Mutating a nanobody against an NlpC/P60 domain protein

The target is an NlpC/P60 domain-containing protein from Pseudomonadota. The site is a mostly helical surface where small and hydrophobic side chains lie between charged ones. All structures and outcomes here come from a prediction model, and none has been measured in an experiment.

Target sequence: MSGEERAAEVVAAARALVGVPFRLHGRDRDGLDCVGVAALALGRAAPRGYGLRSGDTAKAADWLKAAGLRPVVEGGAGDLTLVRPGPLQLHLMVGTGAGFVHAHAGLRRVVEMPGESPWPIIGWWRG

Starting nanobody: QVQLVESGGGLVQPGRSLRLSCAASGYISDISIMAWYRQAPGKQRELVASIIGIDLTYYADSVKGRFTISRDNGKNTVYLQMNSLKPEDTAVYYCNVFFKGYWGQGTQVTVSS

The two are predicted to dock like this:
């Protein structure tokens, strides 16, 4: 499977999730959080524990590596980005090339957000 | 191992419809993503549509509004309803499970006047 084919599959899987309700710790079609979106879009099981707690980027990076992801310098379509919406907050989004798919707690559902990240990007991971 | 068998292809005139079926033998989990790809002569294989569960769907822009993917509830069968067929839809259509490398043999669809 080429890298372009895998990226297209991740983007397609992510876009299929738009509209699924937000649910903290949600992992299925009835509710998802950002970890759930990432897990389904990448076709991987989420590792045990919630590795985004406390805003600790080193713990988050280790947790993402335990999920079988590797860091990349600049990500794009089909890659996972870790962002910081607030001082103690970390969040995951799936890059589509033209924007991001993510679970939006305020809107209570998974959305696709066009354009650049509104939050500082900590890093990119690829599966 | 999972085996995928496509059926329902054929020769049709532009504007007509076909329904493709893909039967899977073996276990496929509820969270597995089943999909249709197509490959026209001389072109790379492209994703056409995918489905998670029975209702979380994605479509390539070239087929939106004309094609519908669906999946039997509790069954390992996925369908592609292809309406308003165009000559550029001519291809071998393959059933696939994302990330797993499970591919069918393909079924030929030819849209020609």
């Amino acid at each position: 499977m080429s890298g372009e084919e895998r990226a297209a599959e991740v983007v397609a899987a992510a876009r299929a999730l738009v509209g699924v309700p937000f649910r903290l710790h949600g992992r299925d079609r009835d509710g998802l959080d950002c970890v759930g979106v990432a897990a389904l879009a990448l076709g991987r099981a989420a590792p045990r524990g919630y590795g985004l707690r406390s805003g600790d980027t080193a713990k988050a990076a280790d947790w993402l590596k335990a999920a079988g992801l590797r860091p990349v310098v600049e990500g794009g379509a089909g890659d996972l980005t870790l962002v910081r919406p607030g001082p103690l907050q970390l969040h995951l989004m799936v890059g589509t090339g033209a924007g991001f798919v993510h679970a939006h707690a305020g809107l209570r559902r998974v959305v696709e957000m066009p354009g650049e990240s509104p939050w500082p990007i900590i890093g990119w991971w690829r599966g | 191992q999972v085996q995928l068998v496509e059926s329902g292809g054929g020769l049709v005139q532009p504007g007509r419809s076909l329904r493709l079926s893909c039967a899977a033998s073996g276990y496929i989990s509820d969270i597995s993503i089943m999909a249709w790809y197509r490959q026209a002569p001389g072109k790379q294989r492209e994703l056409v549509a995918s489905i998670i569960g029975i209702d979380l769907t994605y479509y390539a822009d070239s087929v939106k509004g004309r094609f519908t993917i669906s999946r039997d509830n509790g069954k390992n069968t996925v369908y592609l309803q292809m309406n308003s067929l165009k000559p550029e839809d001519t291809a071998v259509y393959y059933c696939n499970v994302f990330f797993k490398g499970y591919w069918g043999q393909g079924t030929q669809v030819t849209v020609s006047s």

Numbering runs sequentially along each chain, with no antibody scheme. In the starting model, the binder's Ile31 (CDR1) rests on target Leu40. In CDR2, Ile52 meets target Ala13, Asp55 and Leu56 meet Arg29, and Tyr58 lies against Ala12 and Arg15. In CDR3, Phe98 covers target Glu9 and Ala12, while Phe99 contacts Arg6, Glu9, Val10, Leu42 and Gly43. Framework Tyr37 and Arg45 reach target Glu9 and Glu5, respectively. Mutations are always in the binder, and each design is built on and compared with the running best.

The first design combines Y58F with F98V, and the calculation strongly disfavors it. No reliable pose emerges. Position 58 loses only a hydroxyl, whereas 98 loses the ring covering target Glu9 and Ala12. The latter looks more disruptive, but the pair cannot be separated.

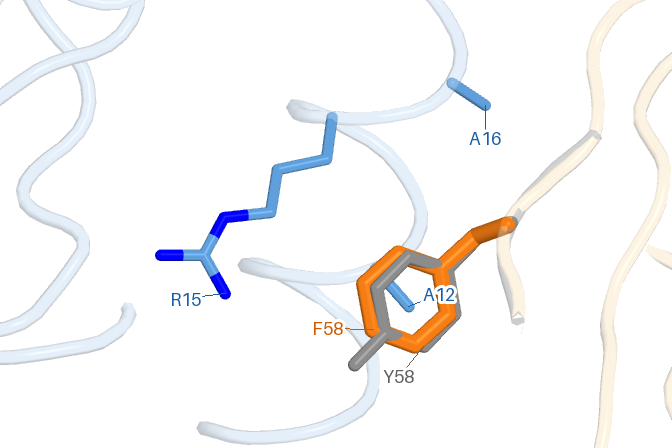
Y58F overlaid on the earlier pose near target Ala12, Arg15 and Ala16, with the old side chain gray, the new one orange and target residues blue. Here and below, any dashes link polar atoms that lie close in one sampled model; the text goes by what most predictions agree on, which may be fewer bonds.

I31L with L56P is also heavily disfavored. The model cannot place this binder with confidence. Leucine changes the branching against target Leu40, and proline replaces the side chain beside Arg29 while constraining the backbone, which may distort CDR2.

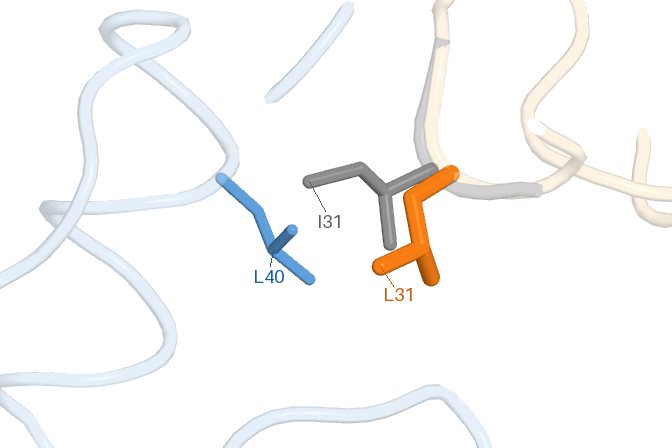
I31L overlaid on the earlier pose beside target Leu40.

Next come L56I and N96K, which the calculation favors. Ile56 keeps target Arg29 and adds hydrophobic contacts with Ala16 and Leu17. In CDR3, Asn96 only grazed target Glu9, but the longer, positive lysine forms a salt bridge with it. Either gain could outweigh Tyr58 leaving target Ala12, and both mutations enter the running best.

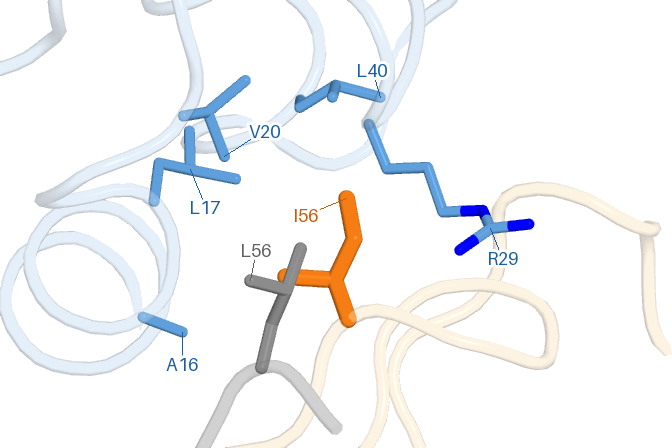
L56I among target Ala16, Leu17 and Arg29.

I31N plus I52L is disfavored by a wide margin. Ile31 lies against target Arg44 in the running best, while polar Asn31 finds no stable partner. Leu52 settles on target Leu40, one of several residues Ile52 brushed. Binder Ile33 gains target Ala13, but Phe99 loses Arg6.

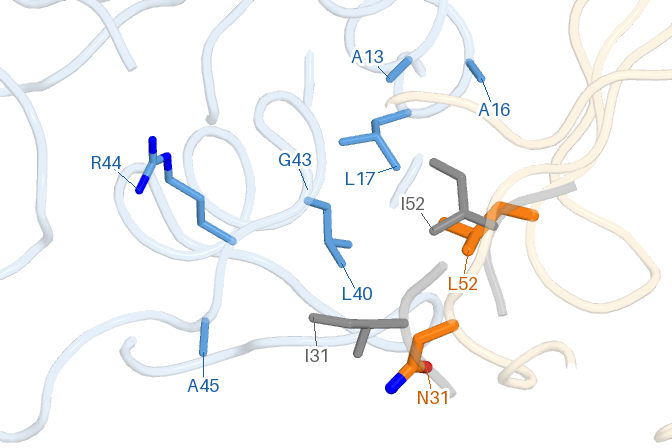
I52L and I31N with target Ala13, Leu17, Leu40 and Arg44.

The calculation strongly disfavors I56V with F98Y. The shorter valine loses target Ala16, and Tyr98 loses Ala13, perhaps because a hydroxyl suits this nonpolar patch poorly. Binder Lys96 gains a salt bridge to target Glu5, evidently without compensating.

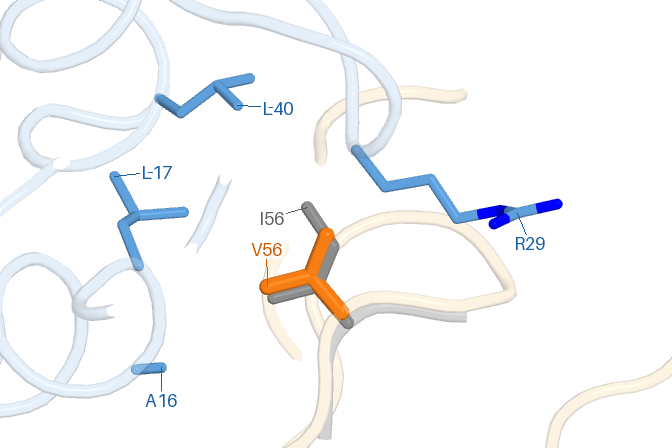
I56V near target Ala16, Leu17 and Arg29.

Y58V with K96Y is disfavored, though less severely. The binder shifts, and position 58 moves from target Ala16 to Gly19 and Val20. Tyr96 hydrogen-bonds to target Glu9 but offers no charge pairing. Binder Ile33 gains hydrophobic contacts, while Ile56 loses target Ala16 and Leu17 and Phe99 loses Arg6.

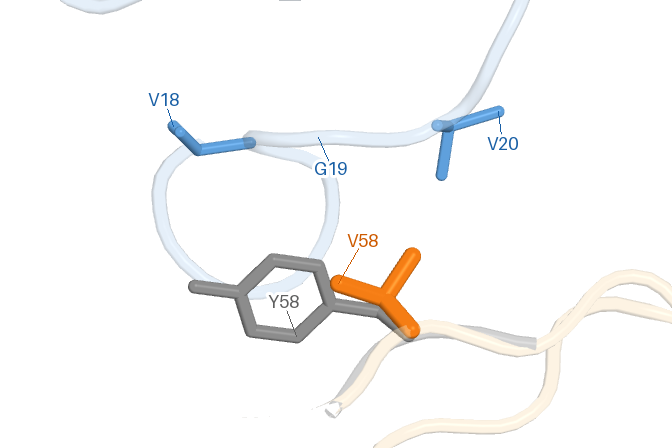
Y58V near target Val18, Gly19 and Val20, with the old binder overlaid on the new pose.

For D55E with F99V, the result is strongly disfavored. No dependable pose remains. Glutamate keeps the charge that pairs with target Arg29 but lengthens the reach, and valine is probably too small to span the residues around Phe99.

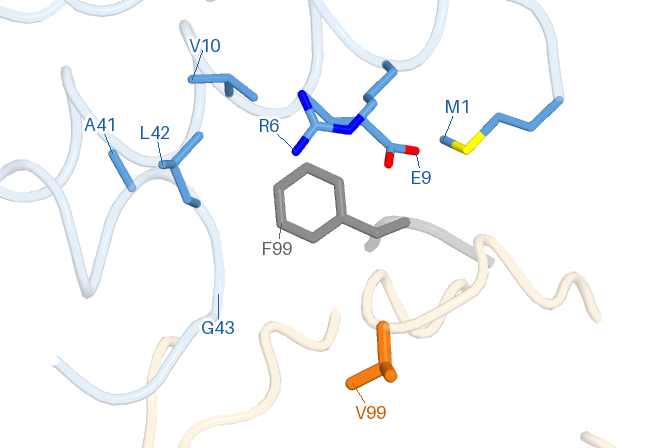
F99V overlaid on the earlier pose among target Arg6, Glu9, Val10 and Leu42.

Pairing I56V with Y58R is heavily disfavored too. The placement becomes uncertain. Both old side chains touched target Ala16; one is now shorter, and the other brings a positive charge that target Arg15 may repel.

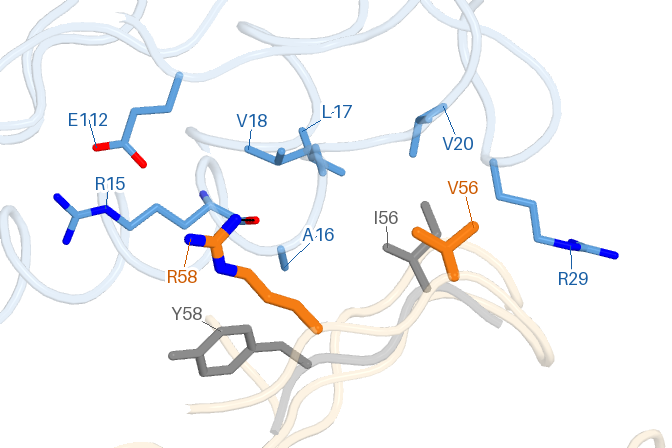
I56V and Y58R with target Arg15, Ala16, Leu17 and Arg29.

Y58H with K100R is favored by the calculation. Histidine keeps a ring on target Ala16, and Arg100 in CDR3 only skims Met1, as the lysine did. Binder Lys96 now bridges both target Glu5 and Glu9, although Ile56 loses Ala16. The extra salt bridge may help, but the mutated residues' own contacts explain little. This becomes the running best.

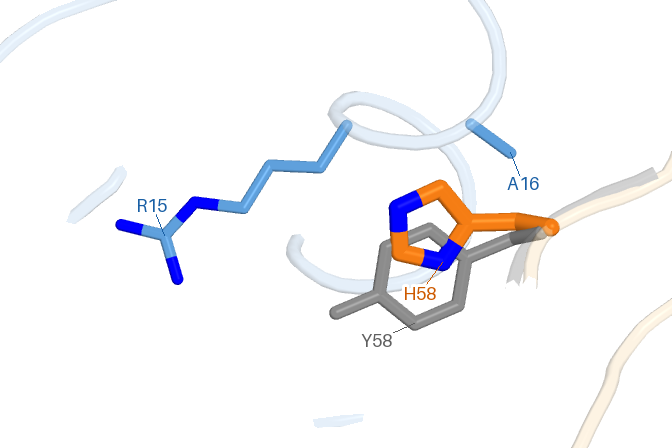
Y58H beside target Arg15 and Ala16.

D55L and F99T together are strongly disfavored. The model finds no convincing arrangement. Leucine cannot form the salt bridge to target Arg29, and small, polar threonine replaces the ring against Val10 and Leu42, so two likely anchors change at once.

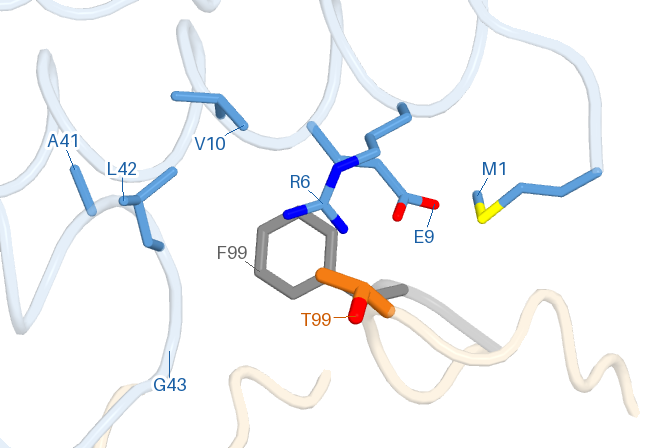
F99T overlaid on the earlier pose among target Arg6, Glu9, Val10 and Leu42.

With D55N and I56F, the calculation is essentially indifferent. Asn55 still touches target Arg29 but without a salt bridge, and binder Lys96 loses Glu5. Phe56 keeps target Leu17 and Arg29 and adds Ala16, Val20, Asp28 and Leu40. Broader packing, plus a hydrogen bond from binder Tyr37 to target Glu9, may offset the lost charge pairs. The running best is unchanged.

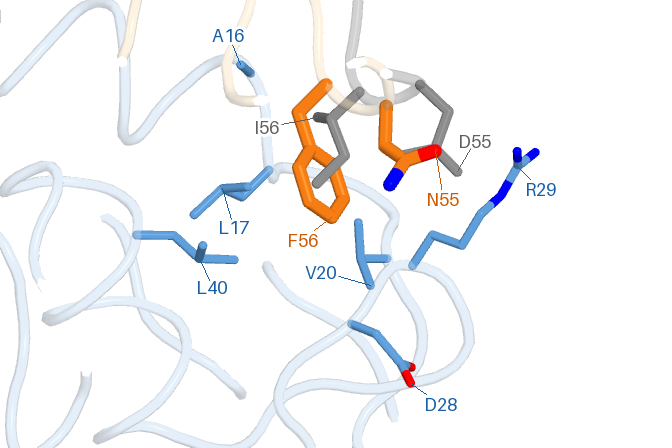
I56F and D55N with target Ala16, Leu17, Val20, Asp28, Arg29 and Leu40.

I52L with F99L comes out strongly disfavored. Leu52 trades target Ala13 and Leu17 for Leu40. Leu99 keeps the backbone hydrogen bond to target Glu9 but no longer packs against that residue, and binder Lys96 loses Glu5. Hydrophobicity is preserved at both positions, so shape probably matters.

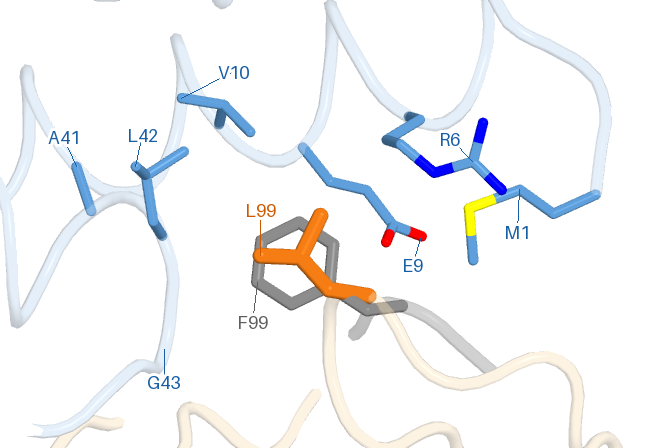
F99L among target Arg6, Glu9, Val10 and Leu42.

The calculation heavily disfavors I56L with K96N. Restoring these two starting residues leaves no trustworthy pose. Asparagine cannot form salt bridges with target Glu5 and Glu9, and leucine changes the fit at Leu17, which again supports Ile56 and Lys96 as a pair.

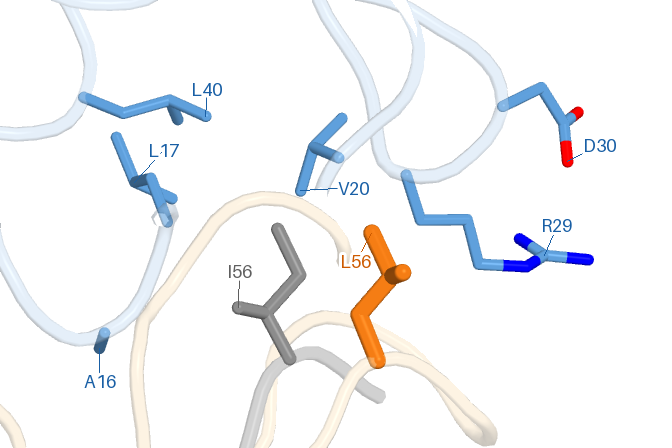
I56L near target Ala16, Leu17 and Arg29.

I31V with F98N is sharply disfavored. The binder has no well-defined placement. Valine shortens the side chain on target Arg44, and asparagine puts a small amide where a ring covered Glu9, Ala12 and Ala13.

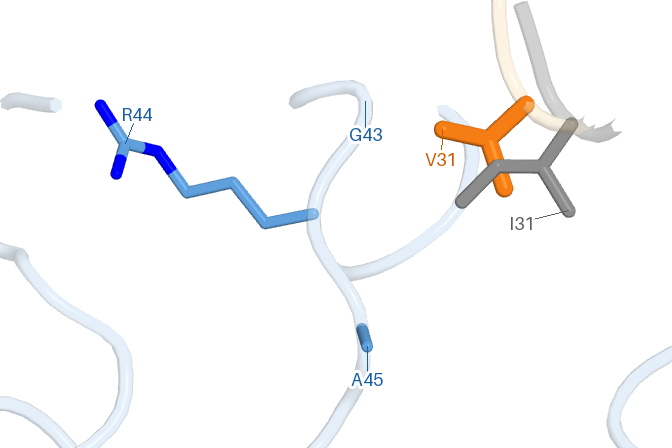
I31V beside target Gly43, Arg44 and Ala45.

Combining D55W with F98N is likewise strongly disfavored. The pose is again unreliable. Bulky, neutral tryptophan removes the charge facing target Arg29, and the ring over the target's alanines is missing here too.

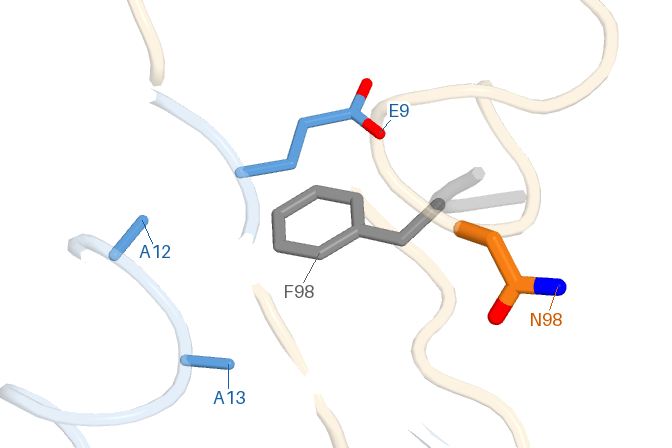
F98N overlaid on the earlier pose near target Glu9, Ala12 and Ala13.

I33T with H58F is favored by the calculation. In CDR1, Ile33 brushed target Ala13, Leu40, Ala41 and Gly43, while the smaller threonine brushes only Ala13. Binder Ile31 gains target Leu40, possibly because it has more room. Phe58 keeps Ala16 with a more hydrophobic ring. Neither mutation is tested alone, and both join the running best.

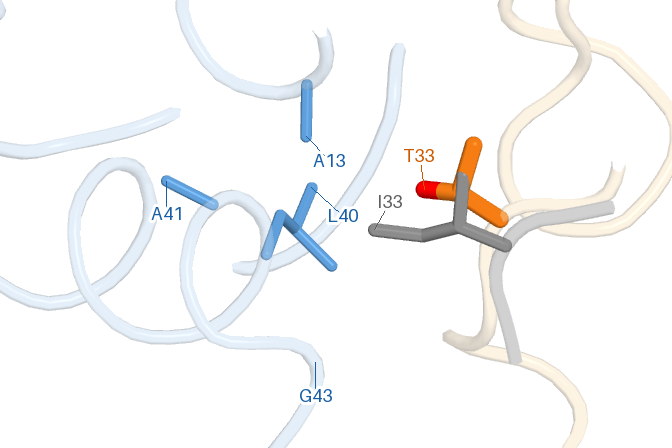
I33T near target Ala13, Leu40, Ala41 and Gly43.

I52F with G101Y is disfavored by a large margin. No credible pose is found. Phenylalanine may crowd target Ala13 and Leu17, and tyrosine adds bulk to a flexible CDR3 position that hardly reached Met1.

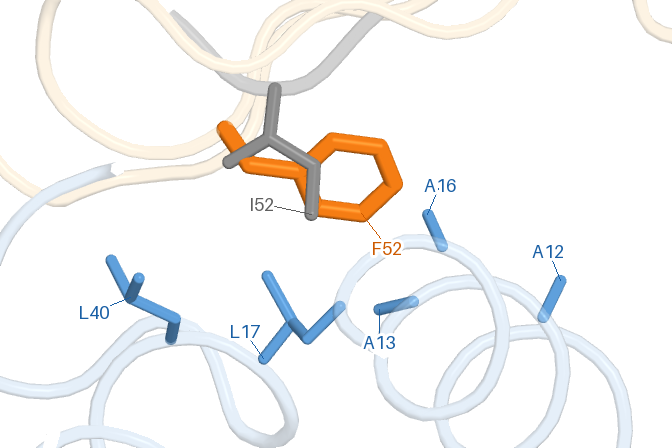
I52F among target Ala13, Ala16, Leu17 and Leu40.

The best design overall is the one that added I33T and H58F. Relative to the start it carries I33T, L56I, Y58F, N96K and K100R. The calculation favors it strongly over the starting nanobody and models its interface with confidence.

Final sequence: QVQLVESGGGLVQPGRSLRLSCAASGYISDISTMAWYRQAPGKQRELVASIIGIDITFYADSVKGRFTISRDNGKNTVYLQMNSLKPEDTAVYYCKVFFRGYWGQGTQVTVSS

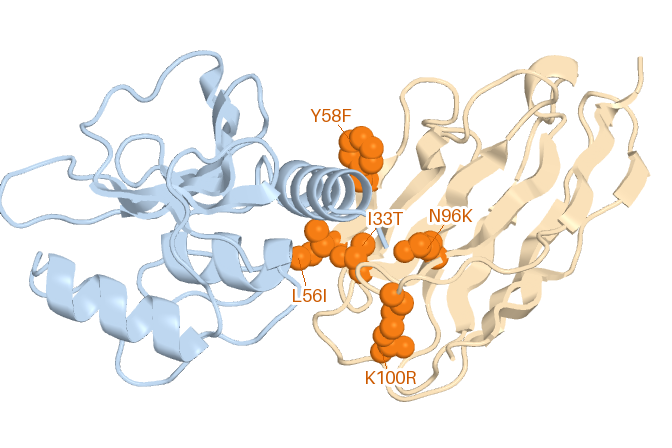
The final complex, with the target pale blue, the binder pale orange and side chains that differ from the start as orange spheres.

For this target, the predictions favor a hydrophobic center with charge pairs on either side. In CDR3, that means Phe98 over target Glu9, Ala12 and Ala13, and Phe99 against Arg6, Val10 and Leu42, with its backbone hydrogen-bonded to Glu9. Binder Lys96 pairs with target Glu5 and Glu9, and framework Trp103 hydrogen-bonds to Glu5. On the other side, binder Asp55 pairs with target Arg29, though a design with Asn55 and Phe56 does about as well.

The predictions also favor isoleucines at 31, against target Leu40, Gly43 and Arg44, and at 52 and 56, around Leu17. Position 58 suits a ring on target Ala16, and the smaller threonine is accepted at 33. They argue against replacing Phe98, Phe99, Ile31 or Ile52, shortening Ile56, or removing the charge at 96. Since every design changes two residues, these preferences for single positions remain inferences.